A methionine stands out at this site on the acyl carrier protein (ACP) from Clostridium: in the starting model, a helical minibinder surrounds it with aromatic side chains. Beside it runs a leucine-rich hydrophobic patch with charged residues at its edges. Nobody has measured binding here, so all structures and effects are computed predictions.

Target sequence: MEQRLIKVVSRTLKEKKERLSLTSSRKSLPKWDSLCHLQIILAVEKEFNINIPMKEVFSIDKIKDFIKFIRSDER

Starting binder: PSEAEAWEMLFSLMEYLGEELVSGKLSEEEMEKIVEEAKAQSDEALRLWLQALLDVFKQDPEAGLEIARKFKARFQQ

The predicted pose of the binder on its target:
């Protein structure tokens, strides 16, 4: 699951997977701007077949922050 | 309005403004003024979304329109 998540984010940001980790964040990755943030949300939702609540979208800062939404919805 | 209706209204507004921006019927400055007025009547969550979408439209109008349409579709049922 974690490797799939990093792969989705890597494709969306056009960033090498080797440069990404679960602690990679909007602050640490210049390519992770507002446009990319919303594209990442949509790409993760599609990959894992989930809906992230609108109120939570901008609380997501690090790649690992997606995990609770993926696990919560898949169960 | 219900919470779902408020979100649909937000994404419908941004889709409409985005279409006008891309067609050249609306300037970036006019769009910004309209969005700021909408923010003044909105709770914090709605304001964050309005500002984020405005930023995206200013950066890449066609990408902004695509994104607004994708999120709008979530509330159209």
């Amino acid at each position: 699951m974690e490797q799939r998540l990093i792969k989705v984010v890597s494709r969306t940001l056009k960033e090498k997977k080797e440069r990404l980790s679960l602690t990679s964040s909007r602050k640490s990755l210049p390519k992770w701007d507002s446009l990319c943030h919303l594209q990442i949300i949509l790409a993760v939702e599609k990959e894992f077949n989930i809906n992230i609540p609108m109120k939570e979208v901008f609380s997501i800062d690090k790649i690992k922050d997606f995990i609770k939404f993926i696990r919560s919805d898949e169960r | 309005p219900s919470e779902a209706e408020a979100w649909e209204m937000l994404f419908s507004l941004m889709e409409y403004l985005g279409e006008e921006l891309v067609s050249g019927k609306l300037s970036e400055e006019e769009m910004e003024k309209i969005v700021e007025e909408a923010k003044a009547q909105s709770d914090e969550a709605l304001r964050l979304w309005l500002q984020a979408l405005l930023d995206v439209f200013k950066q890449d109008p066609e990408a902004g329109l695509e994104i607004a349409r994708k999120f709008k579709a979530r509330f159209q049922q």

That methionine is target Met54, contacted by binder Trp7 and Phe11 from helix 1, Trp49 from helix 3, and Phe71, Arg74 and Phe75 from helix 4. Binder helices 3 and 4 also cover target Leu35, Leu38, Leu42 and Phe58. All changes below are in the binder, and each mutant is built on and compared with the reference, meaning the best design so far.

## Mutant 1: p.Asp55Gln

The predicted effect of p.Asp55Gln is neutral, so the starting design remains the reference. Asp55 on helix 3 only grazes target Ser34, and glutamine finds no lasting partner. Removing the charge seems to cost little.

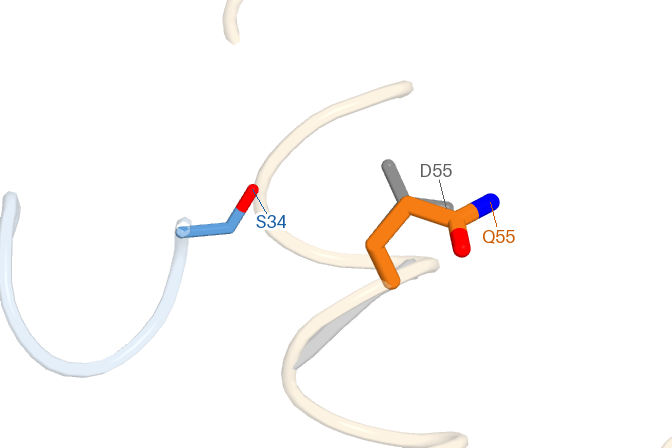
The p.Asp55Gln change beside target Ser34, with the old side chain in gray, the new one in orange and the target residue in blue. These views use one predicted model apiece and draw its polar contacts as dashes; only those that persist from model to model count as bonds in the text.

## Mutant 2: p.Glu3Pro

With p.Glu3Pro, predicted binding is essentially unchanged, and the change is dropped. Glu3 on helix 1 forms a salt bridge with target Lys55, whereas proline makes no stable target contact. Peripheral ion pairs compete with water and often contribute little, and proline is usually tolerated near the start of a helix.

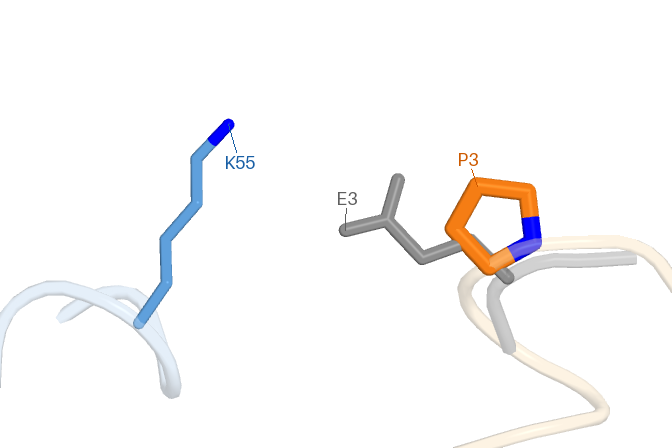
The p.Glu3Pro change with target Lys55.

## Mutant 3: p.Trp49Leu + p.Asp55His + p.Lys70Ala + p.Phe71Val

This combination is predicted to weaken binding greatly and is discarded. In the reference, Trp49 lies against target Leu38, Met54, Val57 and Phe58 and hydrogen bonds to the Met54 backbone. Binder Phe71 covers target Ile41, Leu42 and Met54, binder Lys70 rests on Leu42, and Asp55 is marginal.

The mutant cannot be placed reliably on the target, so its contacts are unknown. Shrinking several side chains plausibly removes too much hydrophobic surface, but no single change can be blamed.

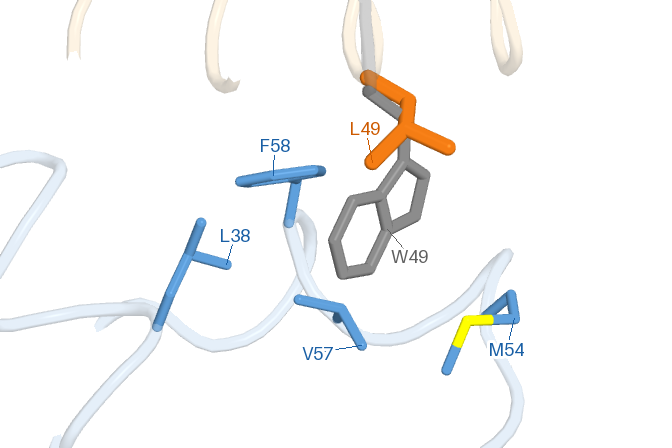
The p.Trp49Leu change, overlaid on the reference pose, with target Leu38, Met54, Val57 and Phe58.

## Mutant 4: p.Leu48Val + p.Phe71Ile + p.Phe75Met

Here the predicted effect is negative, and the reference stands. Val48 on helix 3 meets target Phe58 more fully than leucine does. On helix 4, however, Ile71 keeps target Met54 while losing Ile41 and Leu42, and Met75 gives up the phenylalanine's contact with Met54. Binder Arg74 also shifts its packing from target Met54 to Glu45. The thinner cover from helix 4 probably outweighs the gain on helix 3.

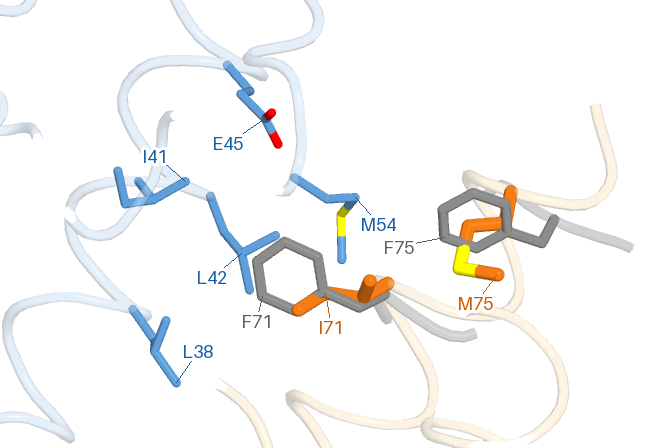
The p.Phe71Ile + p.Phe75Met changes with target Leu38, Ile41, Leu42, Glu45 and Met54.

## Mutant 5: p.Glu3Trp + p.Leu48Glu + p.Gln59Leu + p.Arg74Ala

These changes have a strongly negative predicted effect and are not kept. No dependable bound arrangement emerges, leaving only the old contacts to reason from. Alanine cannot reproduce Arg74's salt bridge to target Glu45 or its hydrogen bond to the target Ile52 backbone. Binder Leu59 cannot replace the hydrogen bond to target Asp33, nor can Trp3 form the ion pair with target Lys55. Glu48 would also put a charge near target Phe58. Any of these could contribute.

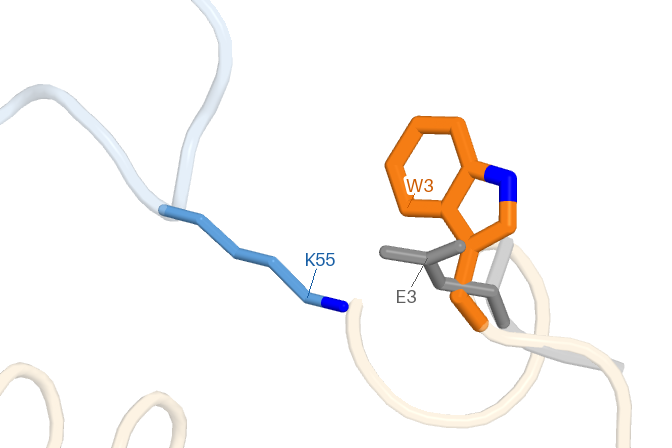
The p.Glu3Trp change, overlaid on the reference pose, near target Lys55.

## Mutant 6: p.Trp7Ile + p.Trp49Met + p.Ala63Tyr + p.Arg74Trp

Predicted binding weakens sharply with this set, so it goes no further. The original Trp7, Trp49 and Arg74 all touch target Met54, while the small Ala63 on helix 4 sits against target Leu35. Reshaping the methionine's surroundings, losing the arginine's charge and crowding Leu35 are all possible causes, but the mutant's placement is too uncertain to tell.

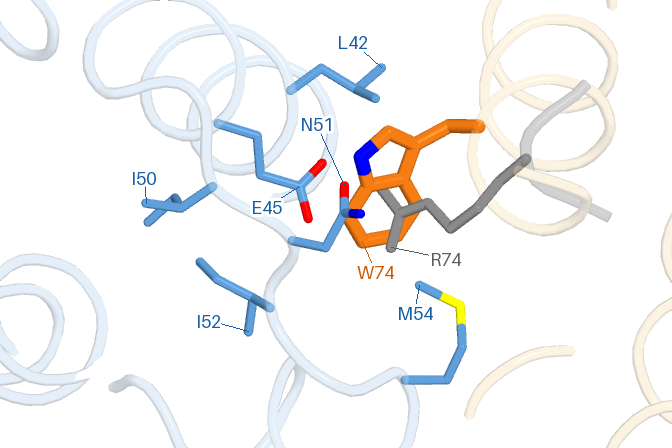
The p.Arg74Trp change, overlaid on the reference pose, with target residues including Glu45, Ile52 and Met54.

## Mutant 7: p.Lys70Tyr

The change p.Lys70Tyr is predicted to strengthen binding, and this mutant becomes the reference. Lys70 on helix 4 contacts only target Leu42. Tyrosine keeps that contact, extends across target Glu45 and Lys46, and hydrogen bonds to Glu45.

A ring tipped with a hydroxyl seems well suited to this border between nonpolar and charged surface. The gain comes even though binder Val56 loses target Ser34, and binder Phe71 loses target Ile41 and Leu42.

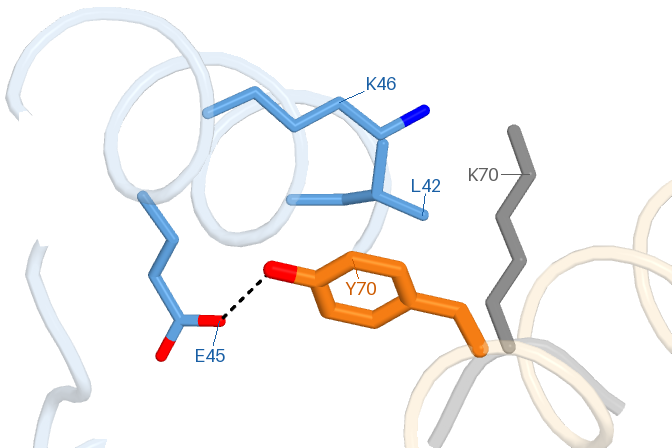
The p.Lys70Tyr change with target Leu42, Glu45 and Lys46.

## Mutant 8: p.Glu36Asn

Introducing p.Glu36Asn makes no appreciable difference to predicted binding, and Glu36 stays. Neither side chain at this helix 2 position engages the target consistently, which fits the result.

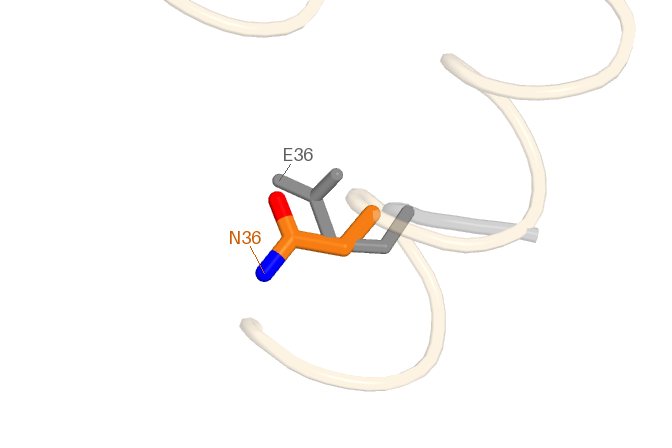
The p.Glu36Asn change, with no target residue near enough to draw.

## Mutant 9: p.Arg74Tyr

On its own, p.Arg74Tyr has a large negative predicted effect and is rejected. In the current reference, Arg74 forms a salt bridge with target Glu45 and leans on target Asn51. Tyrosine hydrogen bonds to Glu45, keeps Asn51 and also reaches target Met54, but it carries no charge. The likely lesson is that this ion pair matters, and that a neutral hydrogen bond with extra packing does not replace it.

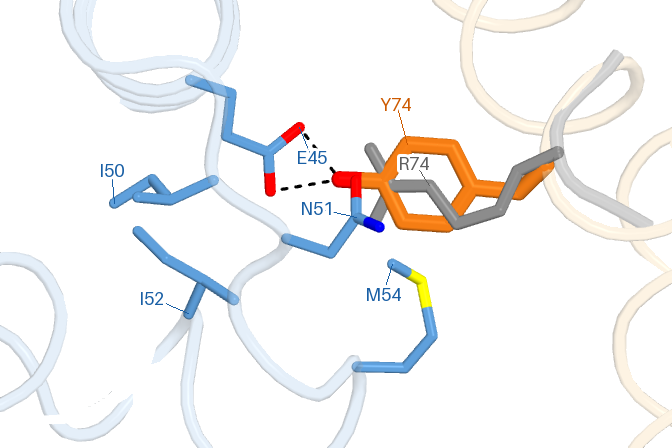
The p.Arg74Tyr change with target Glu45, Ile50, Asn51, Ile52 and Met54.

## Mutant 10: p.Ala45Glu + p.Leu53Glu + p.Arg74Trp

Together these are predicted to weaken binding severely, and none is retained. On helix 3 of the reference, Ala45 touches target Lys55 and Leu53 brushes target Leu38. The mutant has no trustworthy pose, but tryptophan at 74 cannot form the salt bridge with target Glu45, consistent with the other losses of Arg74. A carboxylate at binder position 53, beside a hydrophobic surface, may add a penalty.

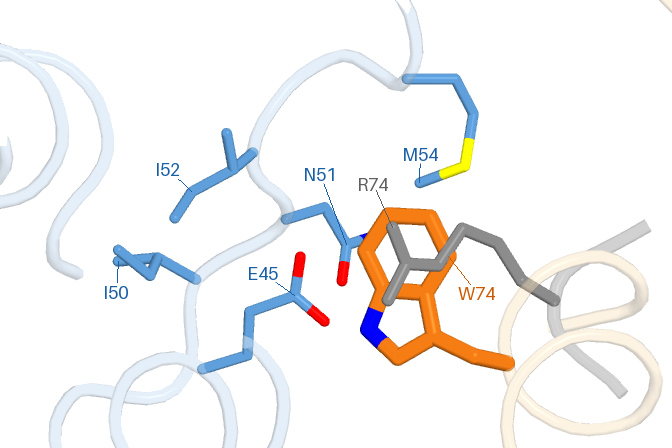
The p.Arg74Trp change, overlaid on the reference pose, with target Glu45, Ile50, Asn51, Ile52 and Met54.

## Mutant 11: p.Trp49Met

For p.Trp49Met the predicted effect is neutral, and the reference keeps its tryptophan. Methionine holds on to target Leu38 and Phe58 but loses Met54, Val57 and the backbone hydrogen bond. Meanwhile binder Leu53 settles against target Leu38, and binder Phe71 regains target Ile41 and Leu42.

Neighbouring residues appear to compensate around the flexible hydrophobic replacement. This suggests that p.Trp49Met alone does not account for mutant 6, although the background differs.

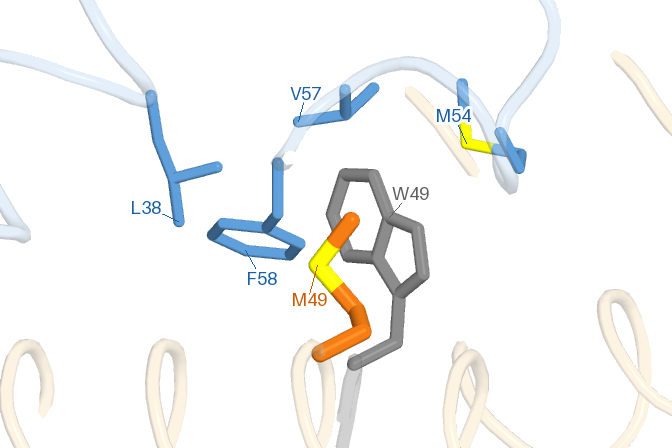
The p.Trp49Met change with target Leu38, Met54, Val57 and Phe58.

## Mutant 12: p.Phe11Gln + p.Ala45Glu + p.Val56Pro + p.Phe71Asn

The predicted effect of this group is strongly negative, leaving the reference as it is. Phe11 and Phe71, both against target Met54, become polar amides, and Ala45 beside target Lys55 becomes larger and acidic. Val56, which contacts target Leu35, becomes a proline that could distort helix 3. Lost hydrophobic cover and a disturbed helix are reasonable suspects, though there is no reliable complex to inspect.

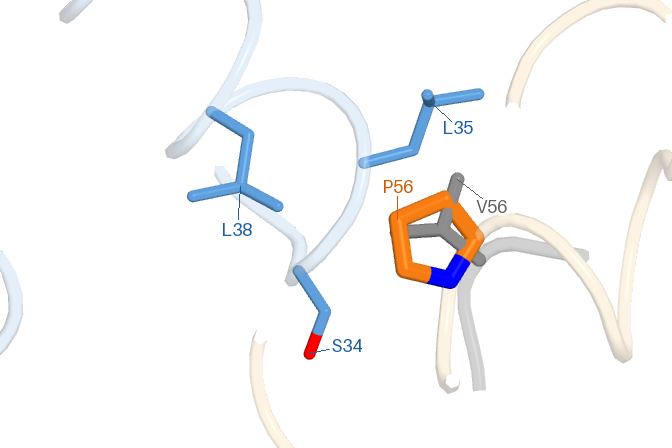
The p.Val56Pro change, overlaid on the reference pose, with target Ser34, Leu35 and Leu38.

## Mutant 13: p.Glu29Ala

Predicted binding stays level with p.Glu29Ala, which is not adopted. This is another helix 2 position where neither the old nor the new residue has a persistent target contact.

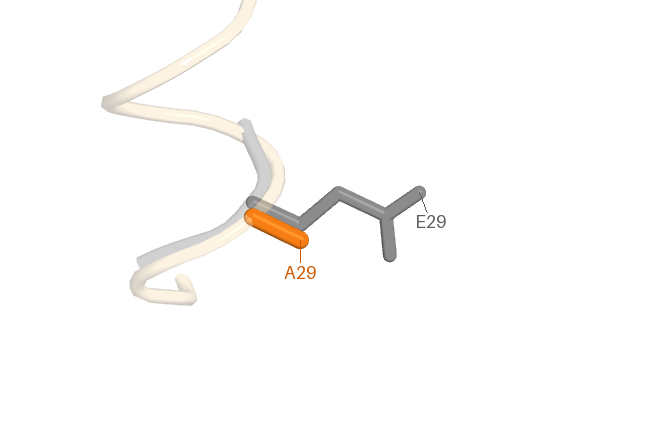
The p.Glu29Ala change, with no target residue close enough to show.

## Mutant 14: p.Val22Ile + p.Val56Ala + p.Gln59Lys + p.Ile67Val

The predicted effect is positive, and the whole set passes into the new reference. On helix 3, Lys59 replaces glutamine's hydrogen bond to target Asp33 with a salt bridge, lying against both Asp33 and Leu35. The smaller Ala56 and Val67 keep their contacts with target Leu35 and Leu38, respectively, while position 22 on helix 1 stays off the interface. Binder Leu53 also gains packing with target Leu38, and binder Phe71 with target Ile41.

The new ion pair is an attractive explanation, but the smaller side chains may also let the helices settle better. These contributions cannot be separated.

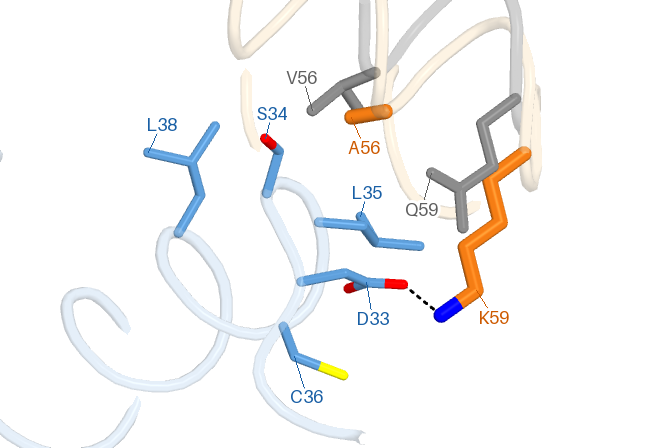
The p.Gln59Lys + p.Val56Ala changes with target Asp33, Ser34, Leu35, Cys36 and Leu38.

## Mutant 15: p.Phe11Tyr + p.Lys59Ile + p.Val67Ala + p.Tyr70Thr

This mutant is predicted to weaken binding by a wide margin and is set aside. Ile59 still touches target Asp33 and Leu35 but has no salt bridge. Ala67 loses target Leu38 and only skims Leu42. Thr70 keeps target Leu42 but lacks tyrosine's contacts with Glu45 and Lys46. Binder Tyr11 stays on target Met54, while binder Phe75 leaves it.

Binder Phe71 picks up target Leu38 and Leu42, apparently too little to offset the losses at both charged edges and between them.

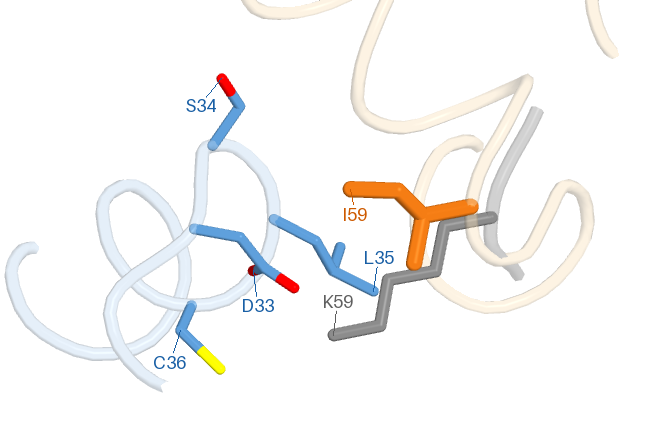
The p.Lys59Ile change with target Asp33, Ser34, Leu35 and Cys36.

## Mutant 16: p.Asp55Glu

No real shift in binding is predicted for p.Asp55Glu, so aspartate stays. The longer glutamate turns a glancing contact with target Ser34 into packing and a hydrogen bond. As with glutamine in mutant 1, the outcome seems insensitive to how well this position engages the serine.

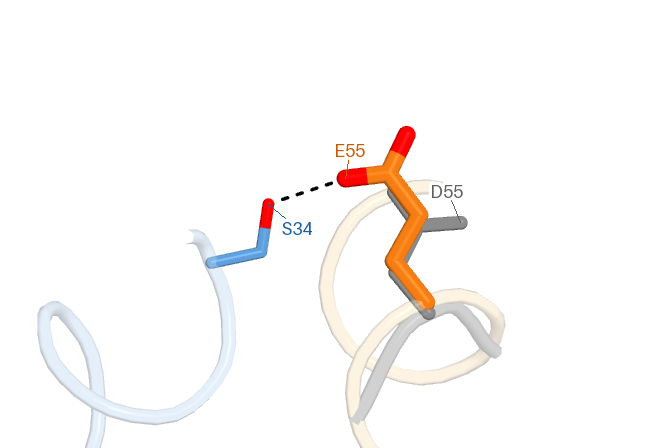
The p.Asp55Glu change with target Ser34.

## Mutant 17: p.Pro1Ser + p.Glu8Phe + p.Lys58Leu

This set is predicted to strengthen binding and becomes the reference. Position 1 is in the terminal loop, 8 on helix 1 and 58 on helix 3, and none holds a target contact before or after. The contacts do not explain the gain.

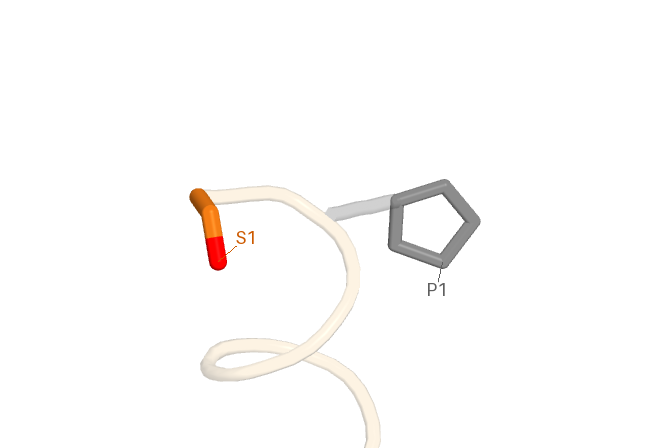
The p.Pro1Ser change, with the old binder overlaid on the new pose and no target residue near enough to draw.

## The resulting design

Mutant 17 is the best design overall, with predicted binding far better than at the start. It carries p.Pro1Ser + p.Glu8Phe + p.Val22Ile + p.Val56Ala + p.Lys58Leu + p.Gln59Lys + p.Ile67Val + p.Lys70Tyr, and its interface is modelled with confidence.

Final binder: SSEAEAWFMLFSLMEYLGEELISGKLSEEEMEKIVEEAKAQSDEALRLWLQALLDAFLKDPEAGLEVARYFKARFQQ

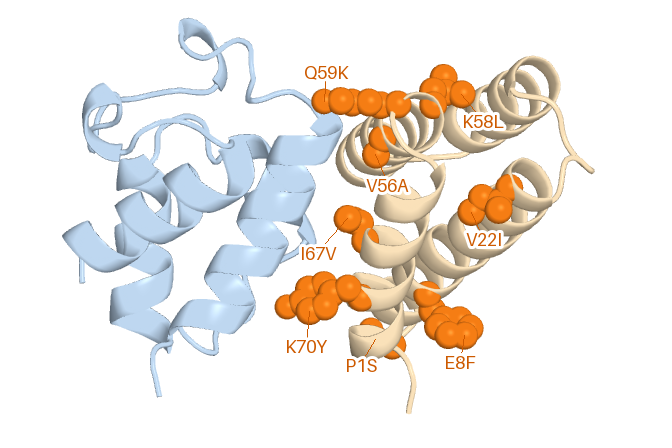
The final complex, with the target in pale blue, the binder in pale orange and side chains that differ from the start as orange spheres.

## What this target wants

The predictions favor a hydrophobic centre with complementary polar groups at its edges. Binder Trp7, Phe11, Phe71 and Phe75 provide aromatic cover for target Met54, although these positions are only tested in combinations. Binder position 49 accepts tryptophan or methionine against target Leu38 and Phe58, and compact Ala56, Ala63 and Val67 fit over target Leu35 and Leu38.

At the edges, the clearest preferences are arginine at binder position 74, paired with target Glu45, and tyrosine at 70, spanning target Leu42, Glu45 and Lys46. Lysine at 59, opposite target Asp33, also looks favorable, on evidence from combined changes. Binder positions 3, 29, 36 and 55 tolerate the single changes tried. The predictions argue against removing the positive charge at 74 and, less directly, against shrinking the aromatics around target Met54, putting polar side chains into the hydrophobic centre, or placing proline within helix 3.